# Fitting a minibinder to a DUF3127 domain

An exposed protein surface that mixes aromatic rings with long, positively charged side chains poses a double problem. The rings offer nonpolar area to cover, while the charges beside them must keep their water or find polar partners. The site considered here, on a DUF3127 domain-containing protein from Planctomycetia, was of this kind. Its strands and loops displayed phenylalanines and a tryptophan among arginines and a lysine.

Target sequence: MSDSTVSGQVLLIEPVRSFGQSGFRKRLVVIQQARGKTTNYVPLDFVGDACSSVDDLREGDVIRVTYRLSGRRWQRDETAEVRYFLSVEALSFDFVEDARPPARPSGGSERRASRNAQTADSPF

Starting sequence of the 88-residue minibinder: SRRERYLQYADALEGFLKELDKEGVTDPDEIIDRYQEFALDSGPLRYNLSKKGSNYVFEEVDGPKLEIKRKTPREAIEAAAEKLKELQ

The structures and the effects of each sequence change were all inferred by computation, and none was measured.

In the starting model, the binder's first helix lay against the target segment from F19 to F24. Its second helix reached across target R17, F19, K26, R72, W74, R76 and F85, and the loop and strand that followed ran alongside the target from S70 to E78. Each trial applied one or more replacements to the parent sequence, meaning the best design up to that point.

## Trial 1: Q36M

The complex with the binder bearing Q36M was predicted to be tighter than the starting complex. Binder Q36, in the second helix, had packed against target W74 and formed a hydrogen bond with it. Methionine kept the packing and gave up the hydrogen bond. Its flexible, nonpolar side chain plausibly suited the indole ring, and it spared the cost of stripping water from an amide.

Nearby contacts also shifted. Binder Y47 and N48 gained hydrogen bonds to target R72 as G43 lost one, and binder D29 took over from I32 in packing against target R76. The benefit may therefore have extended beyond the replaced residue. Q36M became the parent sequence.

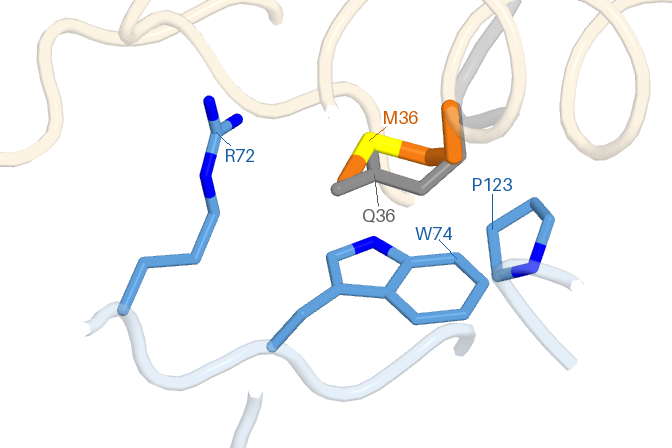
Q36M is shown with the old side chain in gray, the new one in orange and target residues, including R72 and W74, in blue. In every panel, a dashed line is a polar contact in that particular model; the text follows the consensus of the predictions, so the two can differ.

## Trial 2: D29N/S42Q

The D29N/S42Q variant was probably a far worse binder than the parent sequence, and its model gave no reliable placement on the target. Both positions lay in the binder's second helix. D29 had formed a salt bridge with target R76, which neutral asparagine could not reproduce. S42 had fitted against target F19 and F24, where the longer glutamine may have lacked room. Either could have been responsible, and both replacements were discarded.

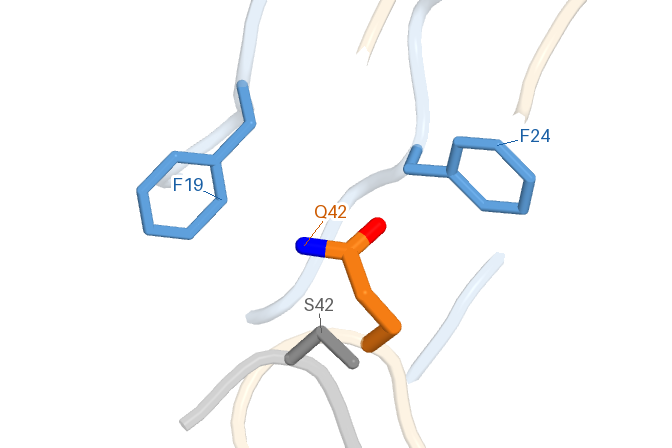
The S42Q replacement is shown with target F19 and F24.

## Trial 3: D41E

With D41E, predicted affinity roughly matched that of the parent sequence. Binder D41, in the second helix, had formed salt bridges with target R17 and K26. Glutamate, longer by a methylene group, kept the bridge to R17 and also packed against that residue, but lost the bridge to K26. Packing on target F19 and a backbone hydrogen bond to K26 persisted. The gain and loss appeared to balance, and the parent sequence stood.

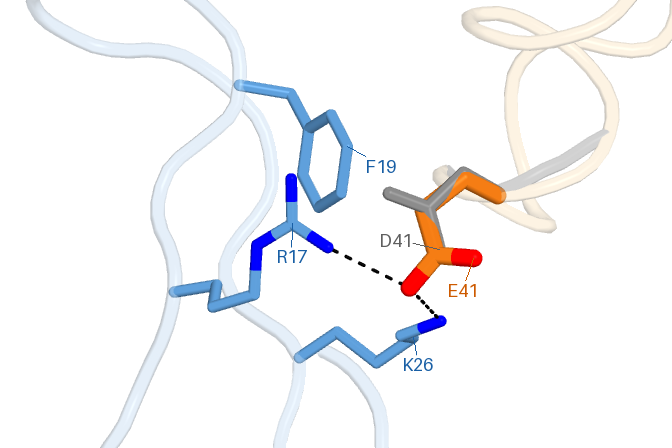
D41E is shown with target R17, F19 and K26.

## Trial 4: Y9S/D41E

With Y9S/D41E included, the binder was expected to outperform the parent sequence. Binder E41 behaved as in trial 3. In the first helix, the small S9 still touched target F24, as the bulky Y9 had. Elsewhere, binder D11 gained packing against target G23 and binder R46 gained a hydrogen bond to target S70, while binder S42 lost contact with target F24.

Because D41E alone had been neutral, the comparison pointed to Y9S, acting either by itself or together with the glutamate. Removing the tyrosine ring may have let the helix settle more comfortably against the target loop. Both replacements were carried forward, making Q36M/Y9S/D41E the parent sequence.

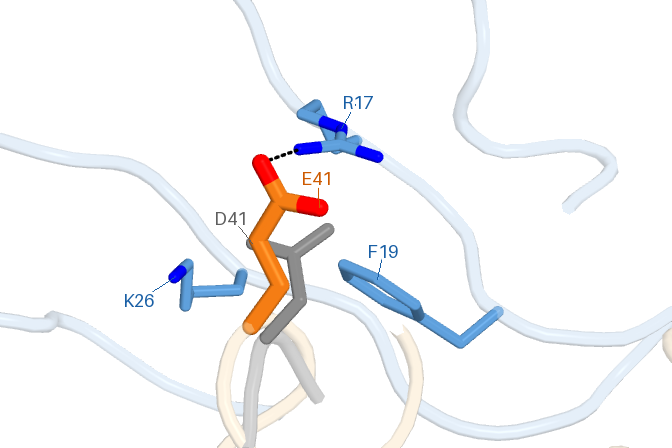
The D41E replacement of this pair is shown with target R17, F19 and K26.

## Trial 5: S42A

On the computed evidence, S42A made little difference to binding. Alanine packed against target F19 just as binder S42 had, and binder A39 picked up a backbone hydrogen bond to target R72. The serine hydroxyl thus seemed dispensable, with either small side chain fitting beside the ring. The replacement was not kept.

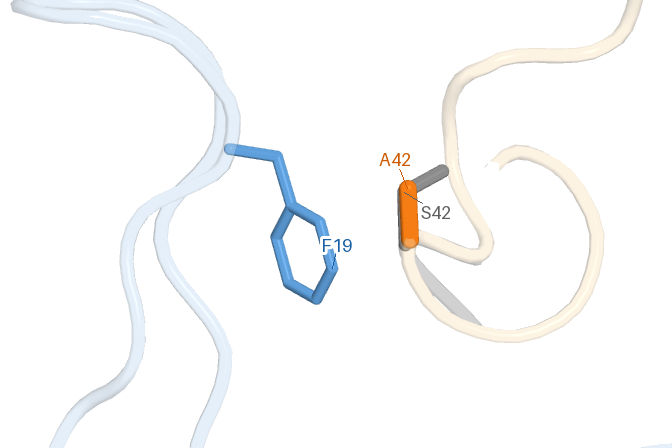
S42A is shown beside target F19.

## Trial 6: D11N

The complex bearing D11N was likely no different in strength from that of the parent sequence. Binder D11, in the first helix, had packed along the target loop from G20 to G23 and hydrogen-bonded to the backbone of Q21, S22 and G23. Asparagine retained only the packing and backbone hydrogen bond at S22.

The contacts alone did not explain why this loss cost so little. One possibility is that a neutral amide is cheaper to remove from water than a carboxylate, offsetting its sparser bonding. D11 was retained.

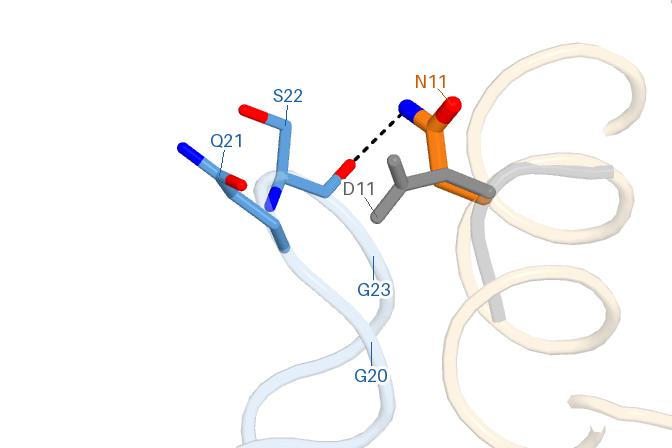
D11N is shown with the target loop of G20, Q21, S22 and G23.

## Trial 7: S42A/P44G

S42A/P44G probably gave a much poorer binder than the parent sequence. Binder A42 still packed on target F19. Binder P44, in the loop after the second helix, had rested against target F24 and V47, whereas glycine left both and only grazed target R72. The first helix also lost contacts, including that of binder S9 with target F24.

Since S42A alone had been neutral, P44G was the likely cause. Proline supplies a compact nonpolar ring and restricts the backbone, and glycine does neither. The pair was rejected.

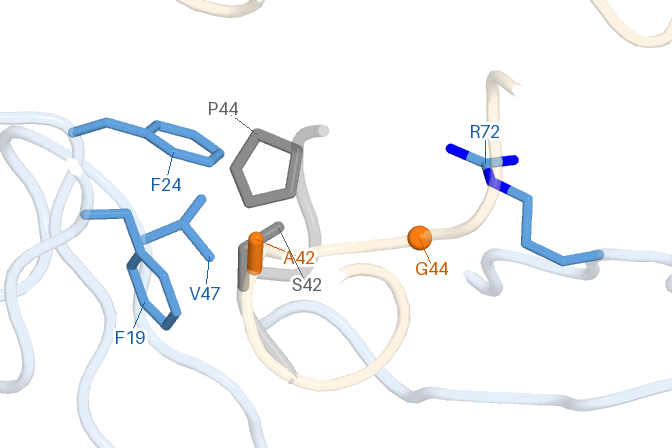
S42A/P44G is shown with target F19, F24, V47 and R72.

## Trial 8: M36F/N48R

For M36F/N48R, predicted affinity fell far below that of the parent sequence, and no dependable bound arrangement emerged. Binder M36 and N48 had both packed against target W74. N48, in the first strand, had also hydrogen-bonded to target R72 and the backbone of R73.

A rigid phenyl ring may have crowded the tryptophan, and an arginine at position 48 would have brought positive charge to an already basic stretch. The trial could not separate these possibilities, and neither replacement was kept.

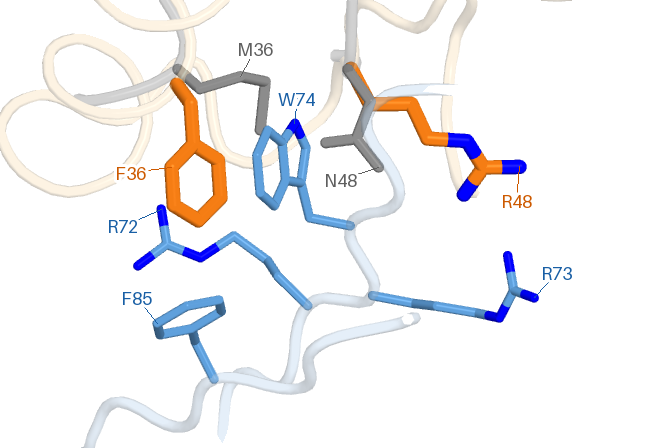
M36F/N48R is shown with target R72, R73, W74 and F85.

## Trial 9: S42A/L66I

A binder carrying S42A/L66I was expected to track the parent sequence closely. The alanine reproduced the contacts seen in trial 5. Position 66, in the binder's third strand, made no persistent contact with the target as either leucine or isoleucine. Exchanging these isomers away from the interface evidently added little, and the parent sequence was unchanged.

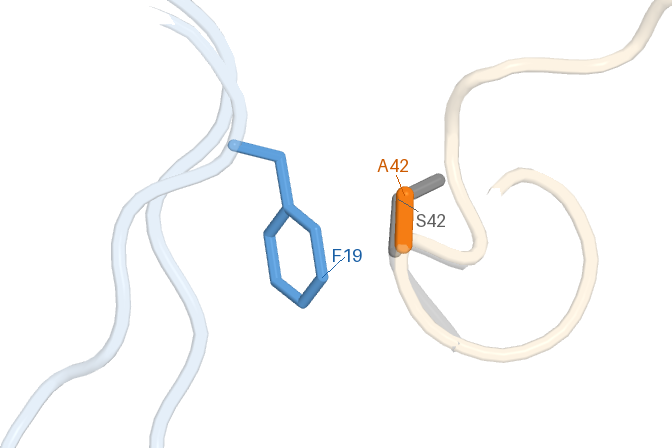
The S42A replacement of this pair is shown beside target F19.

## Trial 10: E86Q

E86Q had no appreciable effect on modelled binding. Binder position 86 lay in the third helix, and neither glutamate nor glutamine made lasting contact with the target. Although the site was rich in positive charge, this acid was presumably too remote to matter. E86 was left in place.

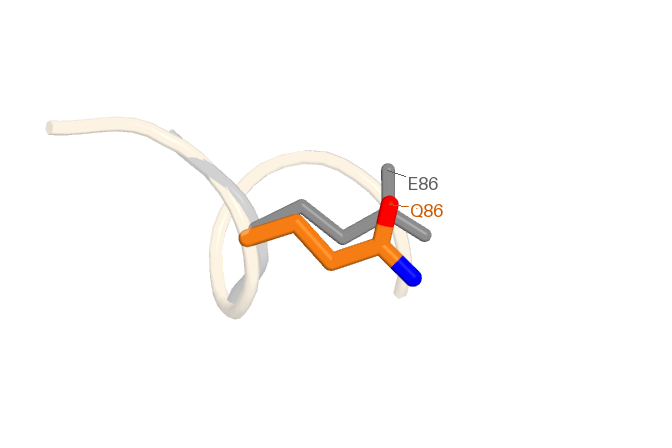
E86Q is shown with no target residue near enough to be drawn.

## Trial 11: V61R

The complex bearing V61R was predicted to be much looser than that of the parent sequence. Binder V61, in a loop, had packed against target R72. Arginine still packed there but set its own positive charge close to the target's. Binder R46 also lost its hydrogen bonds to target S70 and the G71 backbone, and no longer lay near R72.

Charge repulsion and added bulk probably disturbed this corner of the interface. New hydrogen bonds from binder S50 to target W74 and the Q75 backbone did not compensate, and valine was retained.

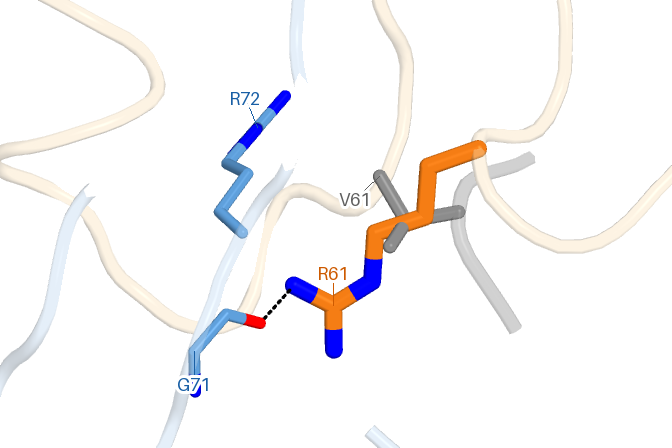
V61R is shown with target G71 and R72.

## Trial 12: L40E

The L40E variant was probably a weaker binder than the parent sequence. Binder L40, in the second helix, had packed against target R72 and F85. Glutamate formed a salt bridge with R72 and still touched F85.

A new ion pair can look attractive, but here it probably failed to repay the cost of taking a carboxylate out of water and placing it against a phenyl ring. Leucine could cover both that ring and the hydrocarbon part of the arginine without this penalty. It remained in the parent sequence.

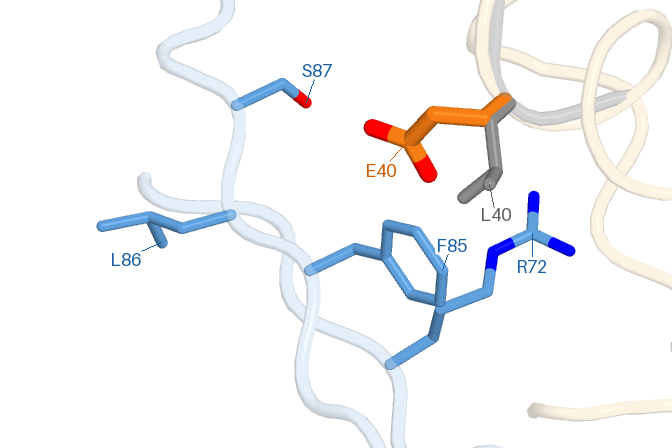
L40E is shown with target R72, F85, L86 and S87.

## Trial 13: K52R

K52R left predicted affinity about level with that of the parent sequence. Binder K52, in the first strand, made only glancing contact with target E78, and arginine did the same. The charge was conserved and no salt bridge formed, consistent with a peripheral position. The replacement was not adopted.

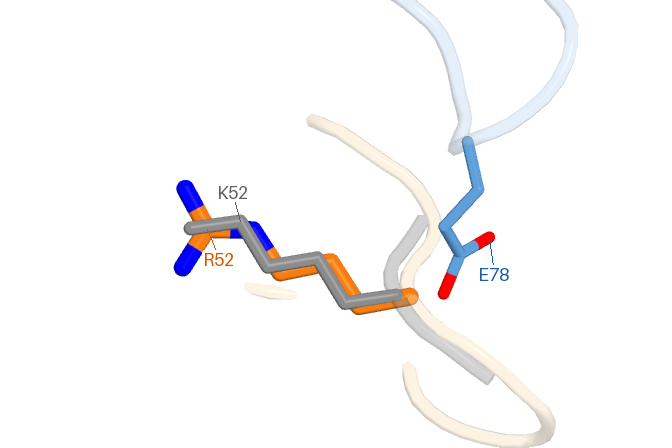
K52R is shown near target E78.

## Trial 14: L40F/R46K

With L40F/R46K present, the binder was expected to fall far short of the parent sequence. Binder F40 kept the contacts with target R72 and F85 and added one with W74. In the binder loop, K46 kept the hydrogen bond to target S70 but lost the one that arginine had made to the G71 backbone. Binder P44, G53 and V61 lost contacts with target V47, E78 and R72, respectively.

The larger ring may have shifted the binder, or lysine may have been a poor substitute for the broader hydrogen bonding of arginine. Neither was tested alone, and both were discarded.

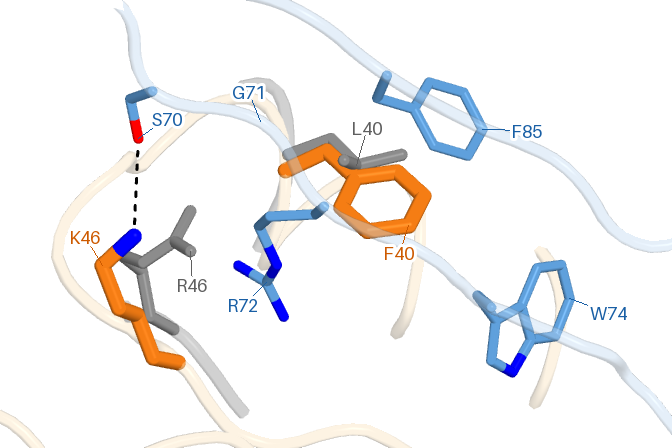
L40F/R46K is shown with target S70, G71, R72, W74 and F85.

## Trial 15: M36L

M36L was a predicted loss for binding. Leucine packed against target W74, as binder M36 had, and also reached target F85, but the salt bridge between binder D29 and target R76 disappeared.

Nonpolar character alone was therefore not enough at this position. Branched leucine may have seated the second helix differently, whereas unbranched methionine could adapt to the tryptophan while leaving the salt bridge intact. M36 was kept.

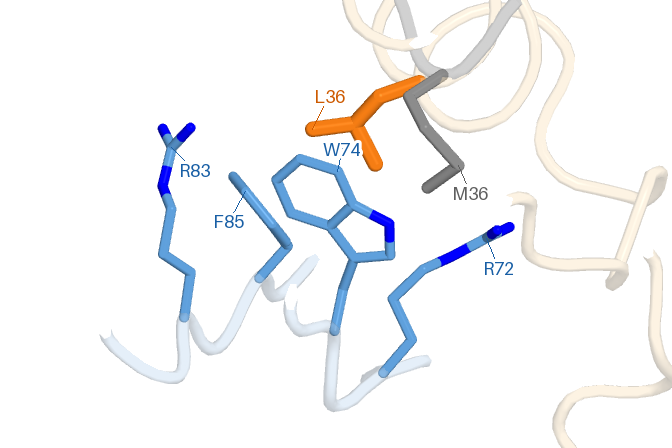
M36L is shown with target R72, W74, R83 and F85.

## Trial 16: D11P

The complex bearing D11P was likely looser than that of the parent sequence. Proline only brushed the target loop from G20 to G23 and made none of the hydrogen bonds that binder D11 had made to its backbone. Binder S9 also lost contact with target F24.

Asparagine had been tolerated here, but it had preserved some hydrogen bonding and could fit in a helix. Proline lacks both a polar side chain and a backbone NH, so it may have distorted the first helix as well as releasing the loop. It was rejected.

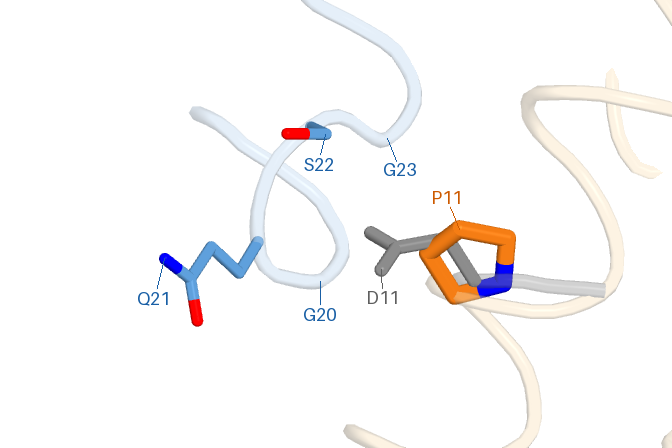
D11P is shown with target G20, Q21, S22 and G23.

## The resulting design

The best design was Y9S/Q36M/D41E, reached in trial 4. It was predicted to bind far better than the starting design, and its interface was modelled with confidence.

Final sequence: SRRERYLQSADALEGFLKELDKEGVTDPDEIIDRYMEFALESGPLRYNLSKKGSNYVFEEVDGPKLEIKRKTPREAIEAAAEKLKELQ

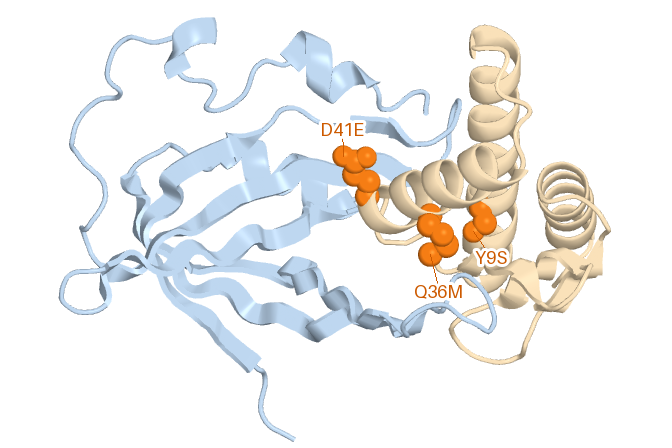
The final complex is shown with the target in pale blue, the binder in pale orange and the side chains that differ from the start as orange spheres.

## What the target asks of a binder

The predictions favored nonpolar side chains of particular shapes over the target's aromatic residues. These were methionine at binder position 36 against W74, leucine at 40 against F85 and R72, and proline at 44 against F24 and V47. Small residues suited binder position 42, beside target F19, and serine was favored at 9, beside target F24, at least in company with E41.

Around this packing, the models accepted either acid at binder position 41, facing target R17, and aspartate or asparagine at 11, facing the backbone of the target's G20 to G23 loop. Binder D29 and D33 paired with target R76, while binder R46, N48 and the strand backbone hydrogen-bonded along the target from S70 to R76. These contacts seem worth preserving, although their separate contributions were not established. Conservative replacements at binder positions 52, 66 and 86 mattered little.

The predictions disfavored arginine in place of the compact valine at binder position 61, next to target R72, as well as glutamate at 40, leucine at 36, glycine at 44 and proline at 11. Phenylalanine at 36 or 40 and glutamine at 42 were suspect, but were seen only in pairs. Overall, the models favored a close, unstrained fit to the target's rings, which an extra contact or salt bridge did not reliably improve.